Client: The target is a DUF2845 domain-containing protein from Geobacteraceae.

Target sequence: MRFLGAITLSFLLALPAWATENPTMICPKGIVSDGDYQVEVLAKCGEPAAKIRREEKRFEKVRDGGREKTLASTVTVDEWTFNFGPQEFLQLVVIEDGRVKRIESLGYGY

Starting minibinder: NLNAKEEKKARKPLRKRVRKELRKILRAIKKGKSPEYLLRLVRKLMRKVAKSPVDDEDVEKILNRLEYHVEKGQPASFLEVVVNQQIKFLQ

The predicted pose of the binder on its target:
Amino acid sequence: MRFLGAITLSFLLALPAWATENPTMICPKGIVSDGDYQVEVLAKCGEPAAKIRREEKRFEKVRDGGREKTLASTVTVDEWTFNFGPQEFLQLVVIEDGRVKRIESLGYGY
Amino acid sequence: NLNAKEEKKARKPLRKRVRKELRKILRAIKKGKSPEYLLRLVRKLMRKVAKSPVDDEDVEKILNRLEYHVEKGQPASFLEVVVNQQIKFLQ
């Protein structure tokens, strides 16, 4: 019995991810930039469609007296997602220590 | 506050001109013009805004964002979303 060697080329098409960093985010009452206070984001944009608060451990290797040490710290991170409709991108605002750290466009909203 | 109405009135003619130029840029994106061509259009508009006697921080911020994404080489579909949002914001 012969196997017909049908090589099925099964590769996942890597769809382009629309996650891209932005310098700003347009909101109904103003434009949000990196470094804005978290309360400014609320004032300009209103409540986000989703909020996640997490703690992130950060590890930094430093040299002290010729030795390598690992310093650990904890940062509180707020991840706020804004939906502006199906013709615009979802916007992720990453907030650290009460200030906007970065803004990312995700896929289309809903 | 005291000057909000006067500031809005003073920015209105600038925003109208910027919307008009953004529509030209949108048409260029839709026609598939090169990133270099688009960047020249955006920077030309940024220079016109910088020379305006009216100070409009929001216009400056949206144009800086547009320049950033054109420089990054974002695809036409992405740039269209950005420009359409900016035109809507400046209504």

Consultant: All structures and binding changes discussed here are computational predictions, not observations.

Client: What happens with Asp58Glu, Ile62Lys and Arg65Lys in the binder?

Consultant: They are predicted to impair binding. In the parent, Asp58, Ile62 and Arg65 rest against target Ile31, Ile26 and Pro23, respectively. The variant has no reliable placement, but a charged lysine may suit nonpolar target Ile26 poorly.

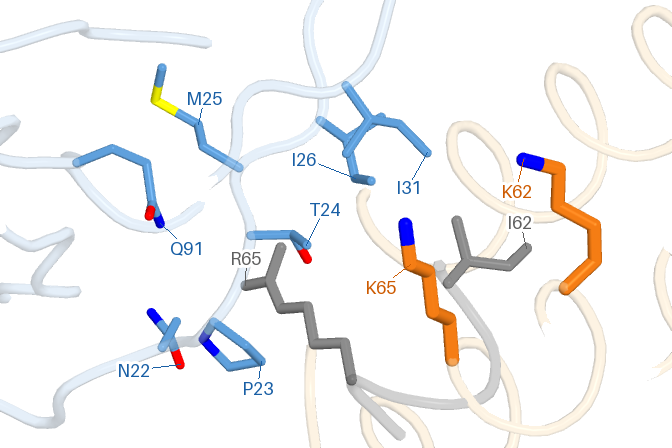
Arg65Lys and Ile62Lys, with old side chains gray, new ones orange, and target residues including Pro23, Ile26 and Ile31 blue. Each close-up shows one of several predicted models, with close polar atoms joined by dashes; only those that persist from model to model count as bonds in the text.

Client: What about Ile62Phe, His69Thr and Gln85Tyr?

Consultant: This variant is computed to be unfavorable. The parent's His69 and Gln85 hydrogen-bond to target Asn22 and Glu88. The replacements might disturb those bonds, though their contacts are uncertain.

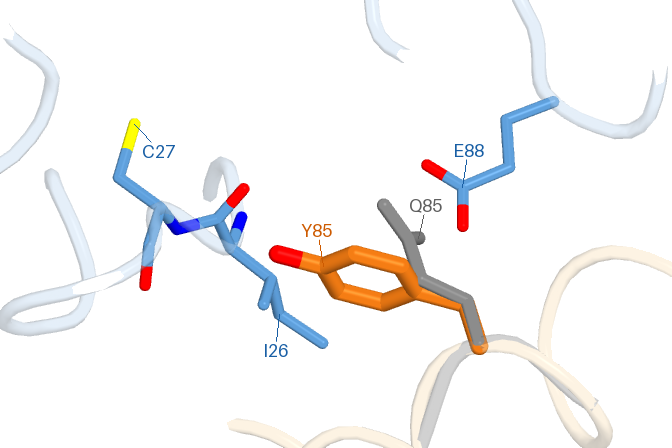
Gln85Tyr overlaid on the parent's pose, near target Ile26, Cys27 and Glu88.

Client: And Asp58Tyr, Arg65Thr and Phe78Leu?

Consultant: They are predicted to improve binding greatly, and this becomes the parent. Thr65 keeps arginine's contact with target Pro23 and adds a hydrogen bond to target Thr24, so a short hydroxyl-bearing side chain may suit this loop. Tyr58 reaches target Gly30 as well as Ile31, while Leu78 still meets target Thr20 and Phe89. No single substitution can take the credit.

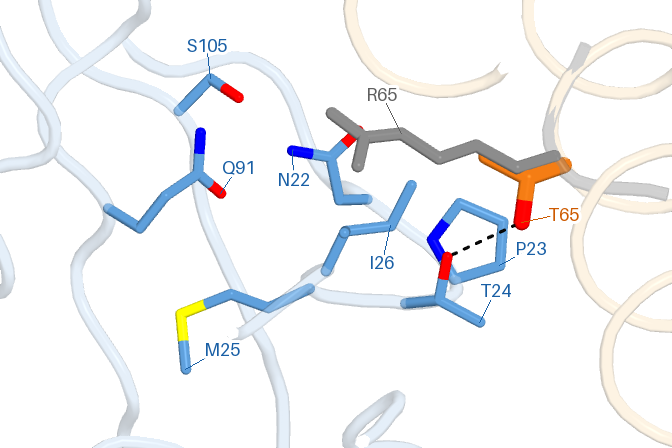
Arg65Thr beside target Pro23 and Thr24.

Client: How do Lys61Asn, His69Arg and Phe89Trp fare?

Consultant: They are predicted to be very harmful. The parent's Lys61 and His69 hydrogen-bond to target Ser33 and Asn22, and its Phe89 covers target Ile26, Gly30 and Ile31. The larger arginine and tryptophan may not fit, but the variant cannot be placed with confidence.

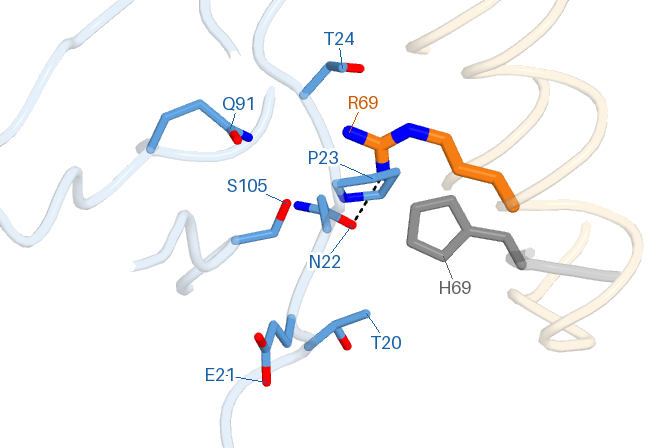
His69Arg near target Glu21, Asn22 and Pro23.

Client: What do Tyr58Asp, Thr65Ser and Tyr68Trp do?

Consultant: Together they are computed to be strongly unfavorable. Ser65 keeps the bond to target Thr24 but loses the packing against target Pro23, plausibly because it lacks threonine's methyl group. Asp58 gives up target Gly30, and binder Lys61 loses its hydrogen bond. Trp68 retains target Pro23 and adds Glu21.

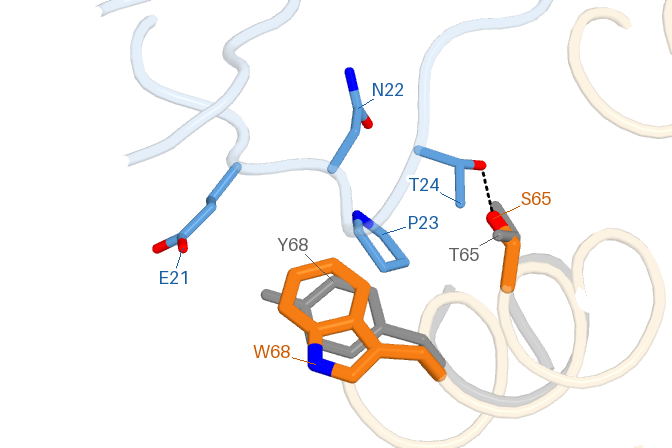
Tyr68Trp and Thr65Ser along target Glu21 to Thr24.

Client: What about Ile62Leu, Gln74Ser and Leu78Tyr?

Consultant: This set is predicted to impair binding severely. In the parent, Ile62 meets target Ile31, Gln74 grazes target Thr20, and Leu78 lies against target Thr20 and Phe89. No dependable arrangement emerges for the variant, so the cause is unclear.

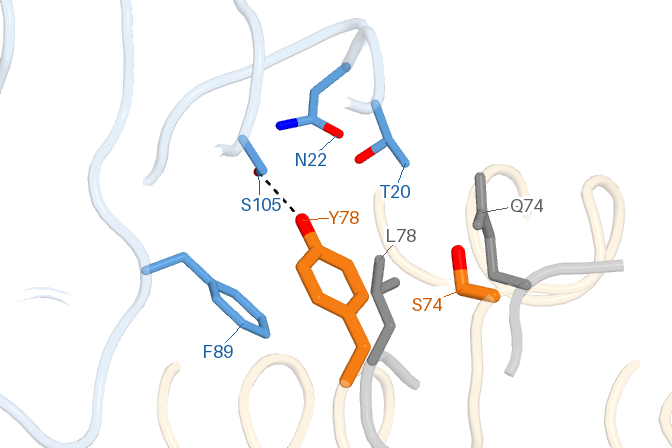
Leu78Tyr and Gln74Ser near target Thr20, Asn22 and Phe89.

Client: And Leu78Tyr with Tyr58Gln and His69Tyr?

Consultant: That is predicted to be harmful. Tyr78 hydrogen-bonds to target Thr20, Asn22 and Ser105, and Tyr69 preserves histidine's bond to target Asn22. However, Gln58 loses target Gly30, and binder Lys61 its bond to target Ser33. The new hydrogen bonds may not repay the cost of removing water from polar groups.

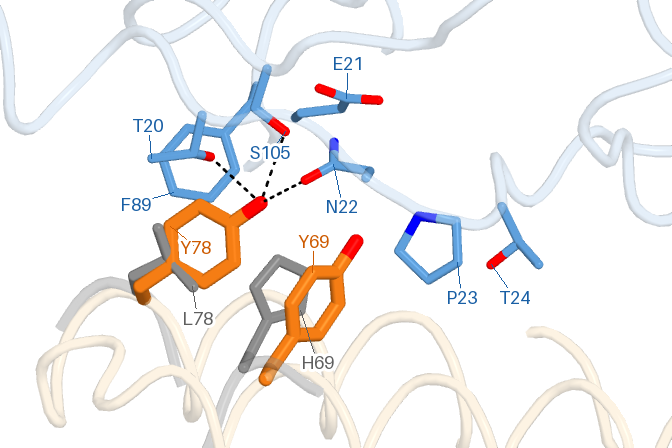
Leu78Tyr and His69Tyr with target Thr20, Asn22, Phe89 and Ser105.

Client: How about Tyr58Arg, Val81Ile and Lys88Arg?

Consultant: The combination is computed to be highly unfavorable. The parent's Tyr58 lies on target Gly30 and Ile31, its Val81 on target Phe89 and Tyr108, and its Lys88 just brushes target Glu88. The variant's position is too uncertain to show what goes amiss.

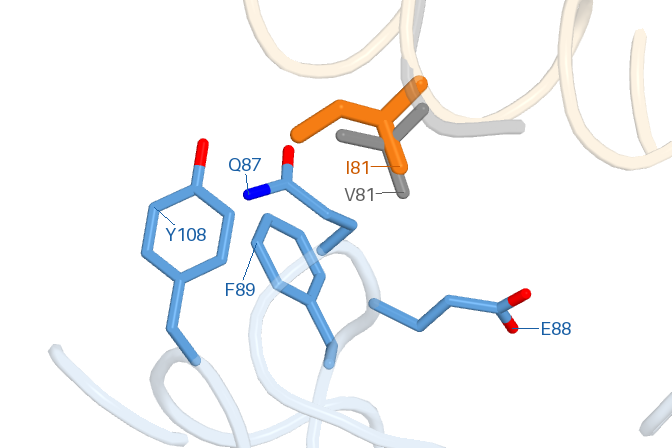
Val81Ile beside target Phe89 and Tyr108.

Client: What comes of Tyr58Asp, Ile62Leu and Leu78Phe?

Consultant: They are predicted to be helpful, making this the parent. Leu62 spans target Ile26 and Ile31, where isoleucine reached only Ile31. Phe78 adds target Ser105 to Thr20 and Phe89. This fuller packing may outweigh the lost contacts with target Gly30 and Ser33. Binder positions 58 and 78 are back to their starting residues.

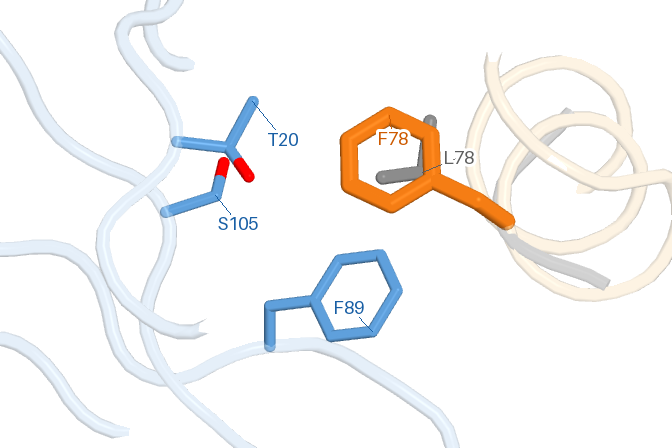
Leu78Phe with target Thr20, Phe89 and Ser105.

Client: And Tyr68Phe, Val81Phe and Phe89Glu?

Consultant: These are predicted to impair binding greatly. The parent's Tyr68 leans on target Pro23, and its Val81 on target aromatic rings. The new contacts are unreliable, but replacing binder Phe89 with a carboxylate probably suits nonpolar target Ile26 and Ile31 badly.

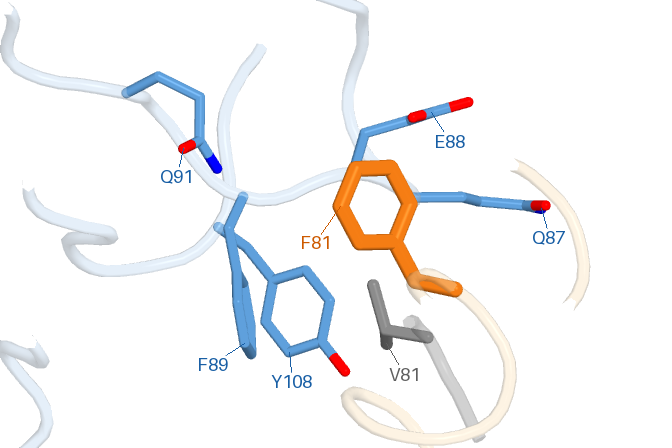
Val81Phe near target Glu88, Phe89 and Tyr108.

Client: What about Asp58Tyr, Leu62Val and Val81Leu?

Consultant: This variant is computed to be unfavorable. Tyr58 regains target Gly30, and Leu81 keeps valine's partners. The shorter Val62, however, leaves target Ile26 and only skims Ile31, which may matter more. Binder Phe78 and Gln85 also lose some packing.

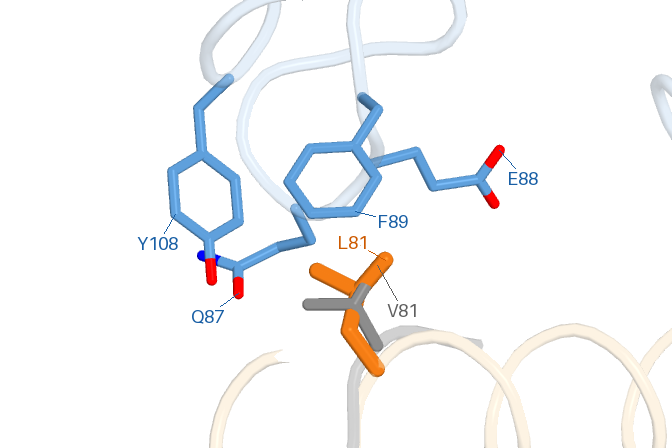
Val81Leu beside target Phe89 and Tyr108.

Client: How do Tyr68Ile, Gln74His and Gln86His compare?

Consultant: They are predicted to be very harmful. Ile68 still meets target Pro23, His74 settles against target Thr20, and His86 remains marginal at target Ile26. Those contacts explain little, although binder Phe78 loses its packing with target Ser105, and binder Gln85 with target Ile26.

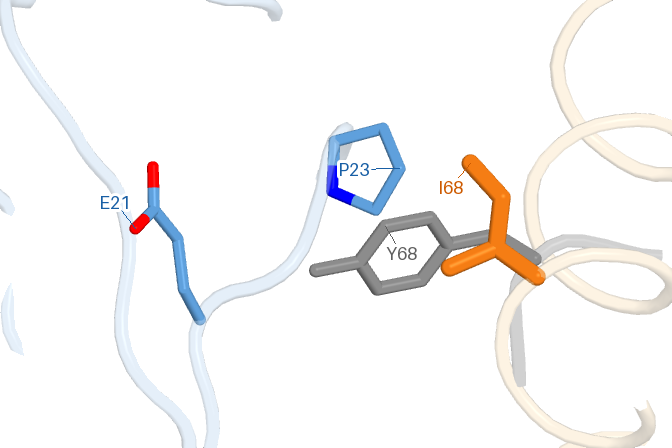
Tyr68Ile near target Glu21 and Pro23.

Client: And Val49Ala, Tyr68Trp and Val81Pro?

Consultant: They are predicted to be harmless, with no clear gain, so the parent stays. Binder position 49 has no consistent target contact either way. Trp68 keeps a ring on target Pro23 and adds Glu21, while compact Pro81 meets target Phe89 and Tyr108 as valine does.

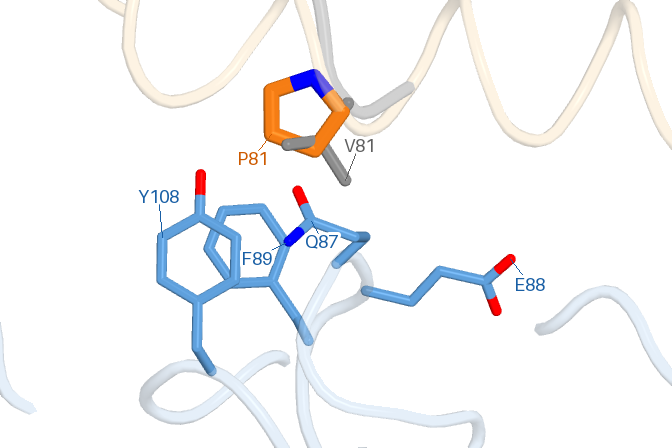
Val81Pro beside target Phe89 and Tyr108.

Client: What do Tyr68Met, Val81Tyr and Gln85Arg do?

Consultant: They are computed to be strongly unfavorable. Arg85 forms a salt bridge with target Glu88 and bonds to the backbone of target Ile26. Tyr81 bonds to the backbone of target Phe89 but leaves target Tyr108, and Met68 meets target Pro23 without a ring. Poorer packing may outweigh the polar gains.

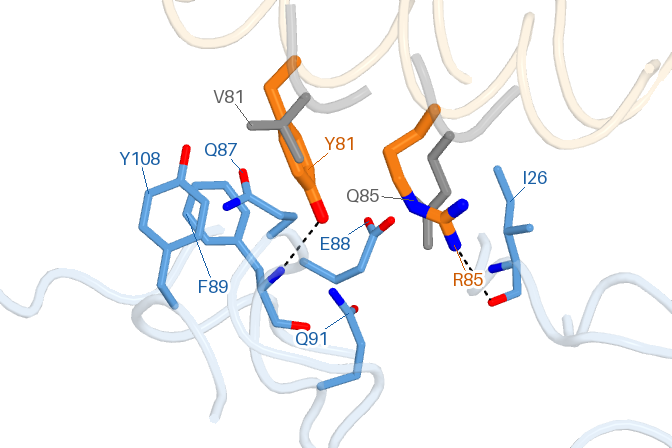
Val81Tyr and Gln85Arg with target Ile26, Glu88, Phe89 and Tyr108.

Client: What about Tyr68Gln, Gln74Phe and Phe89Met?

Consultant: This set is predicted to impair binding sharply. It removes the parent's rings from target Pro23 and from the target's Ile26, Gly30 and Ile31 patch. That could be the cause, but there is no trustworthy pose to check.

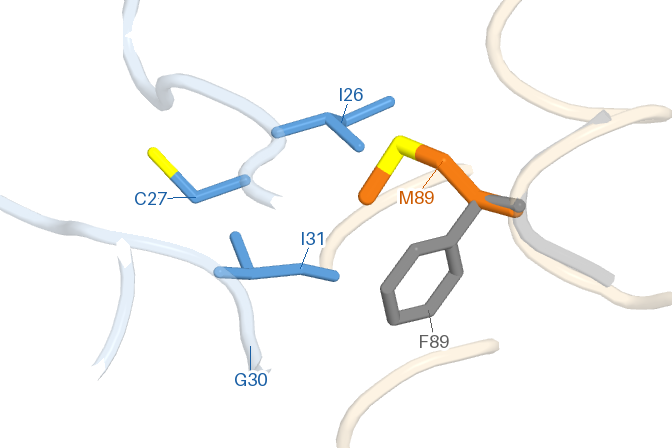
Phe89Met overlaid on the parent's pose, near target Ile26, Gly30 and Ile31.

Client: And Phe89Met with Lys61Val and Phe78Trp?

Consultant: That is predicted to be very harmful. Val61 still meets target Ile31, Trp78 target Thr20, Phe89 and Ser105, and Met89 target Ile26, Gly30 and Ile31. With the partners unchanged, the contacts do not explain the loss.

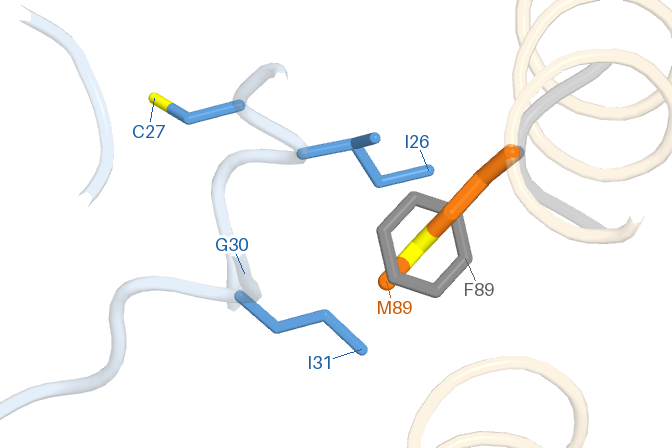
Phe89Met with target Ile26, Cys27, Gly30 and Ile31.

Client: Which design comes out best overall?

Consultant: The current parent, which differs from the start only by Ile62Leu and Arg65Thr and is predicted to bind far better, with a confidently modelled interface.

Final sequence: NLNAKEEKKARKPLRKRVRKELRKILRAIKKGKSPEYLLRLVRKLMRKVAKSPVDDEDVEKLLNTLEYHVEKGQPASFLEVVVNQQIKFLQ

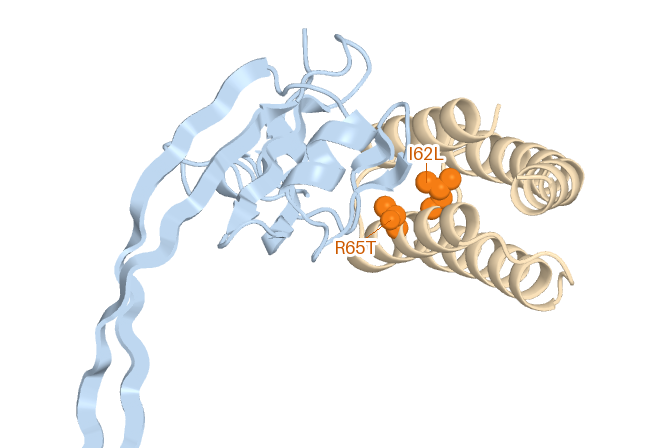
The final complex, with the target pale blue, the binder pale orange, and the Ile62Leu and Arg65Thr side chains as orange spheres.

Client: So what does this target want from a binder?

Consultant: On the binder's third helix, the predictions favor Leu62 spanning target Ile26 and Ile31, small polar Thr65 bonding to target Thr24, an aromatic residue at 68 on target Pro23, and His69 bonding to target Asn22.

On the fourth helix, they favor Phe78 against target Thr20, Phe89 and Ser105, a compact residue at 81 beside target Phe89 and Tyr108, and binder Phe89 over target Ile26, Gly30 and Ile31. Binder Gln85 and Lys88 offer target Glu88 a hydrogen bond and a salt bridge.

They argue against charge at binder positions 62 and 89, shrinking 62 or Thr65, enlarging 81, tyrosine or tryptophan at 78, and losing the rings at 68 or 89. Because the substitutions come in groups, each of these preferences is an inference.